# Mutations in a minibinder directed at NusG

The target is the bacterial transcription termination/antitermination protein NusG.

Target sequence: MDWYILKVQSNREDSIASALQRRVKVAGLDKFFDQIIVPVEMVTEFKAGKRRVVKRKLYPGYIVVHMSINDETWFLVRETPGIGDFTGSAGRPTPMLPQEVNRIIKKDEDVVAEEPKLQIGFRSGDQVKINEGTFENFEGEVEAVDTTSGRVTVMINIFGRSTPVELEHWQIEAV

Starting binder sequence: GIYEDDGYFVEYIEADDREGLERAMERAVERLYDRYGVVRVRAIPAYKIKSDKYVAILEYVPRR

This is the structural model for those sequences.
């Protein structure tokens, strides 16, 4: 399997990716496909005093597919409405180079390491015990992880009230 | 790991359908802004065909 960039109609990347996904399933070609990707950027902005998250395509008019090229898969892709052509040499698709893949797509092996879980070892919803400081031996639930500072907010129960406590990630341990 | 990416942090999200993935990504981005001041997140949403799962890798830099 190799990574391919597909030229598609602009502003239809998501719908075309969904159409290709369905066609792969219907045609029974699942074994030749792994992933269909539409890279985006998400930006937090304020409009009229209200926060909103805006999603933008990183590469408008393109989708990325991890697949094996053969006569059946090539025909399936080309017949999908809204897909123009593979990028590369005319008449034959050219796989993405390793440098292009690394630039555009994070590989599963890079993220299998579970970003906050491996670095800090905790994420929202985890049950933890405080192992030092004023609240030593209190148990609580992780509310938030600040990966910038390495601090963790833990909700503990004090006198019947849920109380947030800010801690360093080494001051807690999993229960 | 995360330190190997010159201060890049990543978060992995998994969902059973496209709507679930979109909501999970938006909530994660809102949380990253609220807790860490992150305003820009690169996302790699993908459909994994064999597992029939929607996944995303969110990549961000702690406060510009």
């Amino acid at each position: 399997m190799d990574w391919y960039i597909l030229k598609v109609q602009s502003n239809r990347e998501d719908s075309i990716a969904s159409a290709l996904q369905r066609r792969v399933k219907v045609a029974g070609l699942d074994k030749f496909f792994d992933q269909i990707i539409v890279p985006v950027e998400m930006v937090t902005e304020f409009k009229a005093g209200k926060r909103r998250v805006v999603k933008r395509k990183l590469y408008p008019g393109y989708i990325v597919v991890h697949m094996s090229i053969n006569d059946e898969t090539w025909f399936l892709v080309r017949e999908t409405p809204g897909i123009g052509d593979f990028t590369g040499s005319a008449g034959r698709p050219t796989p993405m180079l390793p440098q292009e893949v690394n630039r555009i797509i994070k590989k599963d092996e890079d993220v299998v390491a579970e970003e906050p879980k491996l670095q800090i070892g905790f994420r929202s919803g985890d049950q933890v015990k405080i192992n030092e400081g004023t609240f030593e031996n209190f148990e609580g639930e992780v509310e938030a992880v600040d990966t910038t500072s390495g601090r963790v907010t833990v909700m503990i129960n004090i006198f019947g009230r849920s109380t947030p406590v800010e801690l360093e990630h080494w001051q807690i341990e999993a229960v | 790991g995360i330190y190997e990416d010159d201060g890049y942090f990543v978060e992995y999200i998994e969902a059973d359908d496209r709507e679930g993935l979109e909501r999970a990504m938006e909530r994660a981005v809102e949380r990253l802004y609220d807790r860490y001041g992150v305003v820009r997140v690169r996302a790699i949403p993908a459909y994994k065909i064999k597992s029939d799962k929607y996944v995303a890798i969110l990549e961000y830099v702690p406060r510009r």

All structures and outcomes here come from computational prediction, and none has been measured in an assay.

## V29L and P62I

The starting binder serves as the initial reference. Its helix residue V29 rests against target M42 and V53, while its loop residue P62 has no lasting contact. When V29L and P62I are introduced, the predicted complex is weaker, and the reference is retained. L29 meets the same residues, but the binder shifts. Leucine may be too long for this spot, although losing the rigid proline could also matter.

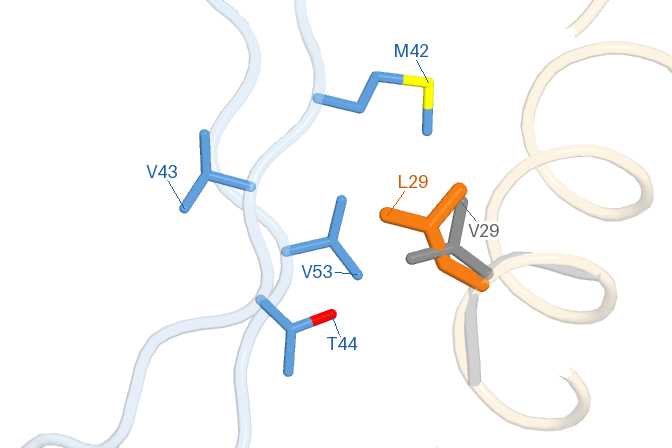
V29L near target M42 and V53, with the old binder laid onto the new pose, the old side chain gray, the new one orange and target residues blue. These views use one predicted model apiece and draw its polar contacts as dashes; the text counts only contacts that most of the models share.

## I49N and Y60F

Binder loop residue I49 lies against target V24, D30, F33, D34 and I36, whereas strand residue Y60 has no regular partner. Carrying I49N and Y60F, the modelled complex appears less stable than the reference, so both are dropped. N49 hydrogen-bonds to the backbone of target D30 and D34 but leaves V24, F33 and I36. A polar amide probably cannot replace that hydrophobic packing, though Y60F is not tested separately.

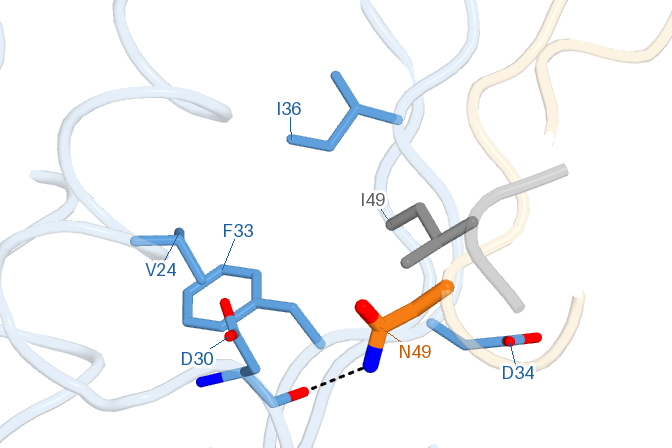
I49N among target V24, D30, F33, D34 and I36.

## A43S

A43, on the binder's second strand, pairs through its backbone with target V40. Put simply, A43S is predicted to make the binder stick less tightly, and it is not kept. The pairing survives, but the binder moves, and its I44 and E59 lose target K106. A hydroxyl may be poorly accommodated beside the nonpolar target V40 and M42.

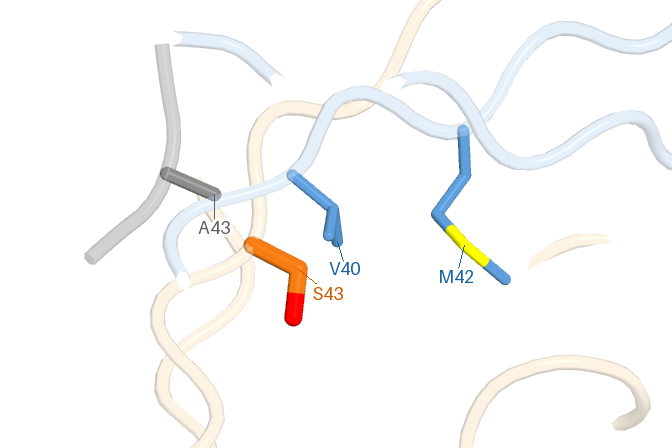
A43S beside target V40 and M42.

## I2V and I44R

Binder I2, in the opening loop, touches target E115, and I44, on the second strand, touches target I37, I105 and K106. The I2V/I44R mutant shows essentially unchanged predicted binding, and the reference stands. V2 loses its contact, while R44 keeps target I105 and K106 but not I37. Arginine's aliphatic stem may partly substitute for isoleucine.

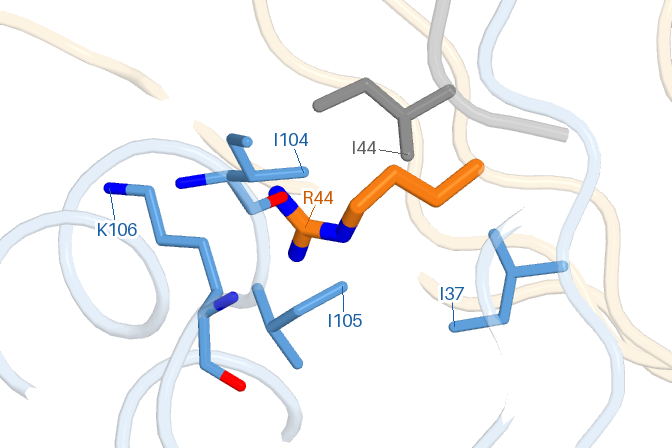
I44R with target I37, I104, I105 and K106.

## Y47Q and I57M

On the binder's second strand, Y47 leans on target Q21 and pairs with the I36 backbone; on its third, I57 meets target K106. Predicted engagement of the target intensifies with Y47Q and I57M, and this mutant becomes the reference. Q47 keeps both contacts and adds target A17, while M57 meets target K107. The binder also repositions, its R18 forming a salt bridge with target D14. The benefit may come from this rearrangement and cannot be assigned to either mutation.

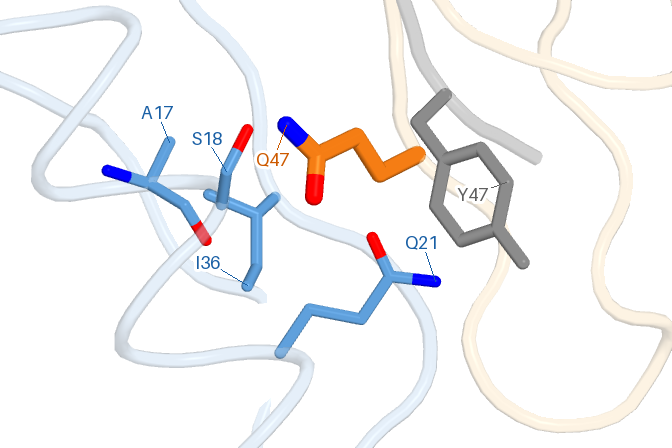
Y47Q near target A17, S18, Q21 and I36.

## E30Y and V39M

Binder helix residue E30 contacts target R51, and loop residue V39 bonds backbone to backbone with target T44. When E30Y and V39M are introduced, the predicted complex is about as tight as before, so neither is adopted. Y30 touches target R51 and V53, and M39 preserves the backbone bond. That bond needs no particular side chain, which may explain the tolerance at position 39.

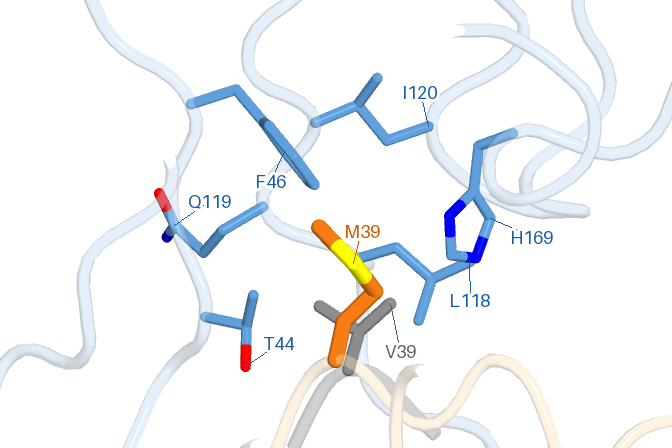
V39M near target T44, F46 and L118, with the old binder laid onto the new pose.

## I44F and K48R

On the reference's second strand, I44 now touches target I37 and P39, and K48 touches target Q35. Carrying I44F and K48R, the modelled complex appears more stable, and both pass into the reference. The binder settles differently, with F44 against target P39, L58 and I104 and R48 still on target Q35. The aromatic ring plausibly fills this hydrophobic patch more completely, but the arginine may contribute too.

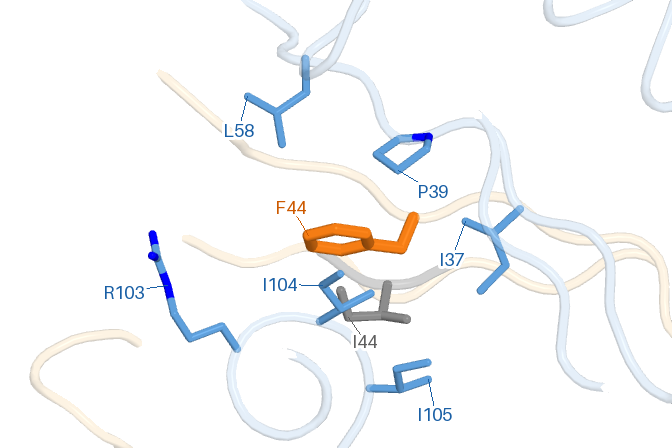
I44F among target I37, P39, L58 and I104.

## E4M and D5T

Neither E4 nor D5, in the binder's opening loop, contacts the target consistently. With E4M and D5T, the binder is expected to stick much as before, leaving the reference in place. M4 only grazes target K117, L118 and Q119, and T5 finds no partner. These positions seem too peripheral to matter much.

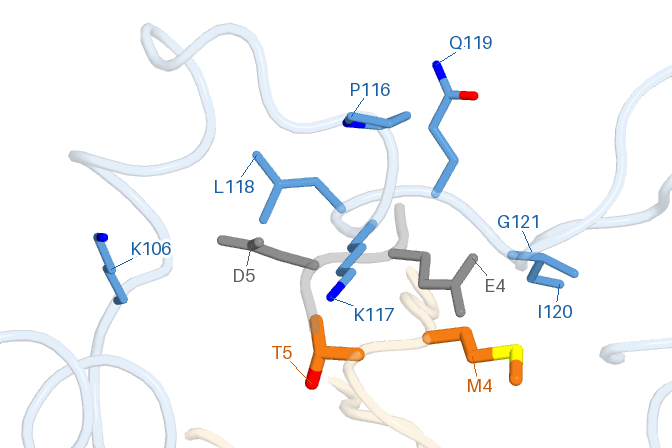
E4M and D5T with target K117, L118 and Q119.

## M57N

M57, on the binder's third strand, now only brushes target I104 and I105. The M57N mutant shows improved predicted binding and becomes the reference. N57 hydrogen-bonds to the backbone of target I104, and binder Y36 gains contact with target P116. The gain belongs to this mutation alone, possibly because a short amide satisfies an exposed backbone group that methionine could not use.

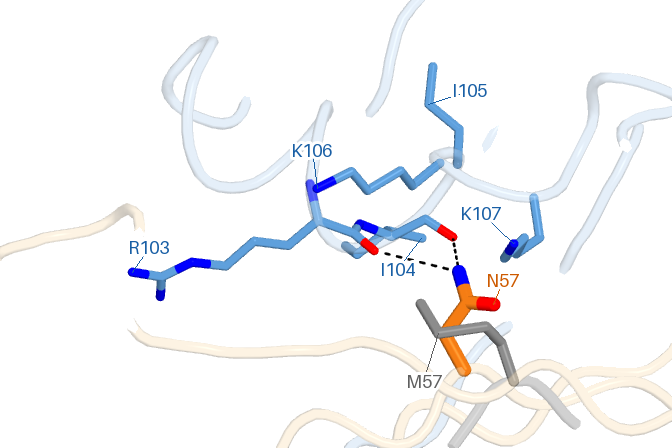
M57N beside target R103 through K107.

## F9L and Q47Y

F9, on the binder's first strand, rests on target P116, while binder Q47 touches and hydrogen-bonds to target Q21. Predicted engagement wanes with F9L and Q47Y, and the mutant is set aside. Y47 contacts target Q21 and hydrogen-bonds to K25 and the I36 backbone, but L9 has no lasting partner. Since the tyrosine is well engaged, the lost packing of an aromatic ring on proline is a plausible cause.

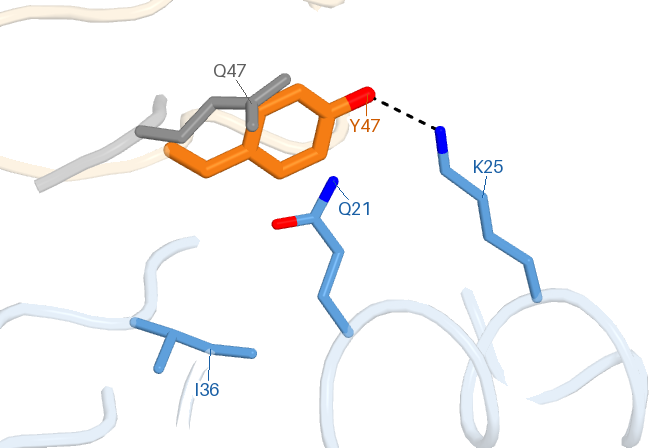
Q47Y with target Q21, K25 and I36.

## Y33W and A46S

Binder helix residue Y33 lies on target T44 and F46, and strand residue A46 on target Q35 and I37. When Y33W and A46S are introduced, the computed complex is weaker, so neither is kept. W33 adds target R51 and S46 hydrogen-bonds to target Q35, yet binder Y36 leaves target P116 and binder Q47 loses its bond to target Q21. Added bulk or polarity may disturb more than it contributes.

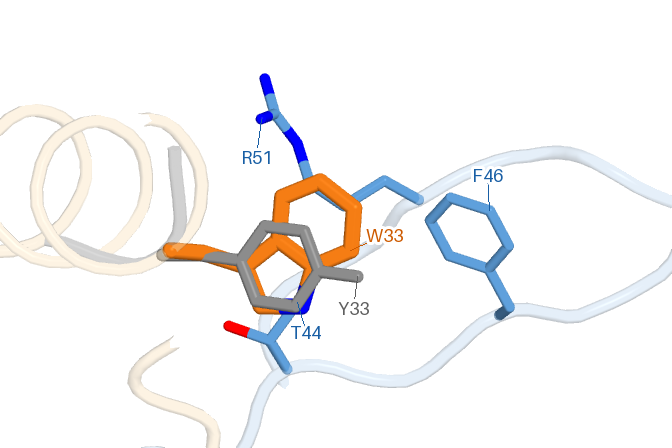
Y33W against target T44, F46 and R51.

## P45T

P45, midway along the binder's second strand, pairs with the backbone of target V38 and presses on V40. Carrying P45T, the modelled complex appears far less stable than the reference, which is retained. T45 keeps the pairing and adds a bond to the same backbone, but loses target V40. The binder shifts, and its F9 and Y36 both leave target P116. Proline probably supplies nonpolar packing and a strand shape that an extra hydrogen bond cannot replace.

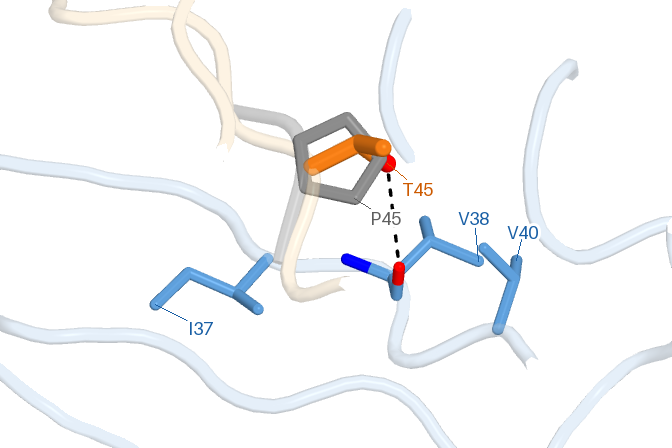
P45T beside target I37, V38 and V40.

## E26K

E26, in the binder's helix, sits against target V53. E26K is predicted to make the binder stick less tightly and is discarded. K26 still touches that valine, but the binder moves and loses contacts with target I37, Y59 and P116. The charge reversal may be unfavorable because target V53 lies in a basic stretch that includes R51, R52 and K55.

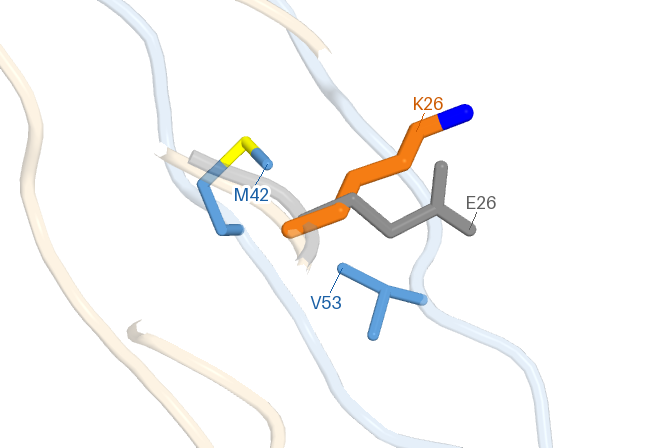
E26K near target M42 and V53, with the old binder laid onto the new pose.

## Y36D and E59T

Binder helix residue Y36 contacts target P116, and third-strand residue E59 contacts target R103. The Y36D/E59T mutant shows reduced predicted binding and is not carried forward. D36 has no stable contact, and T59 scarcely reaches target R103. Both side chains seem too short, and either could account for the decline.

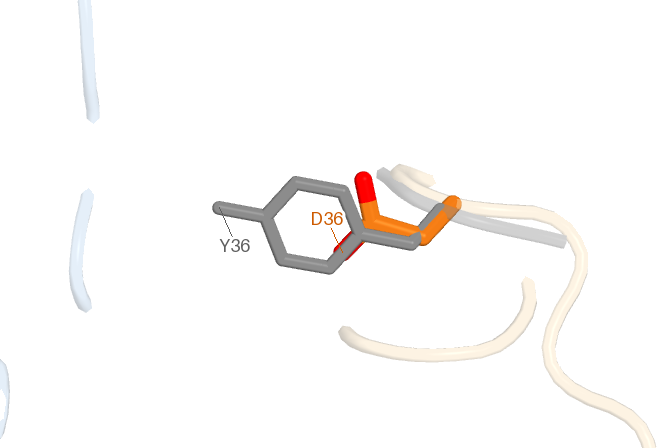
Y36D, with the old binder laid onto the new pose and no target residue near enough to draw.

## V29W and E30M

In the binder's helix, V29 touches target M42 and V53, and E30 touches target R51. Predicted engagement wanes sharply with V29W and E30M, so the reference is unchanged. W29 spreads across target M42, T44, R51, R52 and V53 and hydrogen-bonds to T44, while M30 hardly meets target R51. The added contacts do not explain the decline. Tryptophan may crowd a site suited to valine, and removing an acid near target R51 could add to the cost.

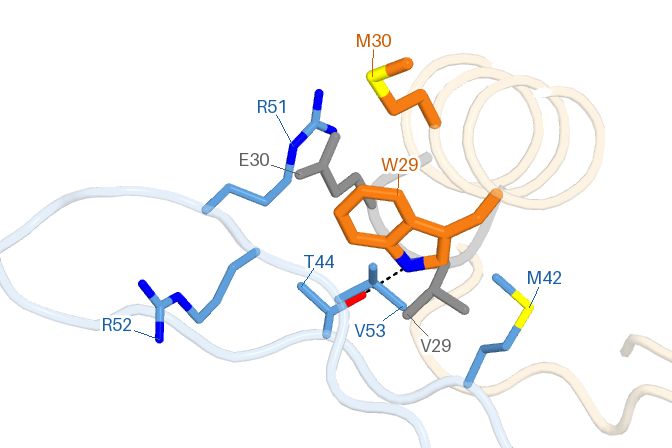
V29W and E30M with target M42, T44, R51, R52 and V53.

## Q47Y and I49F

Binder Q47 hydrogen-bonds to target Q21, and binder I49 lies among target Q21, D30, F33, D34 and I36. When Q47Y and I49F are introduced, the predicted complex is tighter, and this mutant becomes the reference. Y47 again bonds to target K25 and the I36 backbone, while F49 keeps the isoleucine's partners and adds target V24. The same Q47Y fares worse alongside F9L, so the accompanying mutation matters. Fuller hydrophobic packing by F49, perhaps aided by the tyrosine, is a likely explanation.

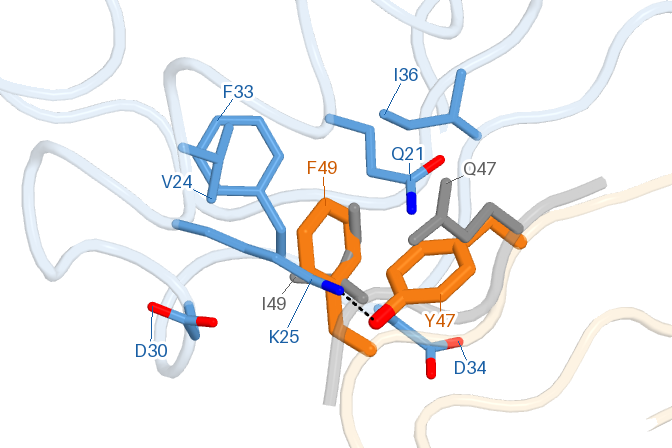
I49F and Q47Y among target Q21, V24, K25, F33 and I36.

## G20A

G20, in the binder's helix, makes no sustained contact with the target. Carrying G20A, the modelled complex appears about as stable as the reference, and the mutation is not adopted. A20 also lacks a partner, although the binder shifts. Alanine generally favors helices, but that brings no evident benefit to this interface.

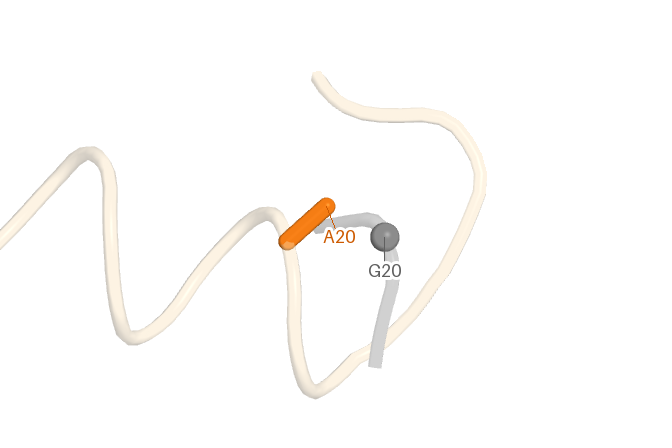
G20A, with no target residue near enough to draw.

## What NusG wants from a binder

The best design is the Q47Y/I49F mutant, which differs from the start by I44F, K48R, I49F and I57N, with tyrosine restored at position 47. Its predicted binding is far better than that of the starting binder, and its interface is modelled with confidence.

Final binder sequence: GIYEDDGYFVEYIEADDREGLERAMERAVERLYDRYGVVRVRAFPAYRFKSDKYVANLEYVPRR

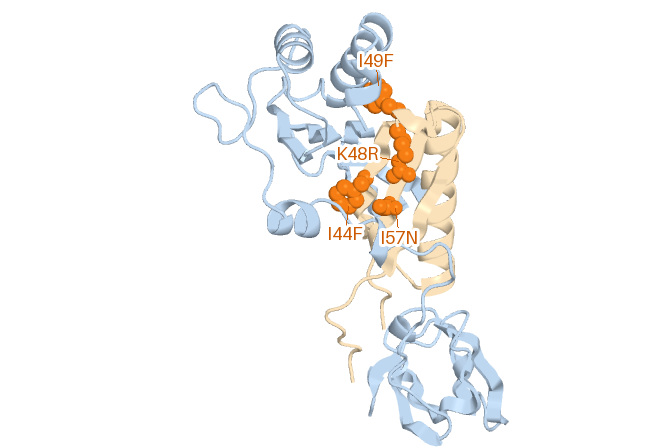
The final complex, with the target pale blue, the binder pale orange and side chains that differ from the start as orange spheres.

The predictions favor a binder whose residues 39 to 49 pair, backbone to backbone, with the target segment from D34 to T44. Along this stretch, single mutants support alanine over serine at binder position 43 and, strongly, proline over threonine at 45. Phenylalanine appears to suit position 44, against target I37, P39, L58, I104 and I105, and position 49, against target V24, F33 and I36, although each arrives with a second mutation. Position 47 accommodates glutamine or tyrosine, both able to hydrogen-bond to the target helix bearing Q21 and K25. Asparagine is favored over methionine at 57, though its bond to target I104 does not persist in the final model.

On the binder's helix, the predictions favor a compact valine at 29 and glutamate rather than lysine at 26, while E22 and D34 form salt bridges with target K55 and R51. The binder's aromatic F9, Y33 and Y36 seem worth preserving, on the evidence of paired mutations only. The changes to avoid, by these predictions, are small polar residues at the nonpolar contacts, extra bulk at 29 and positive charge facing the target's basic strand. A new hydrogen bond or a broader contact does not by itself improve predicted binding when the surrounding fit is disturbed.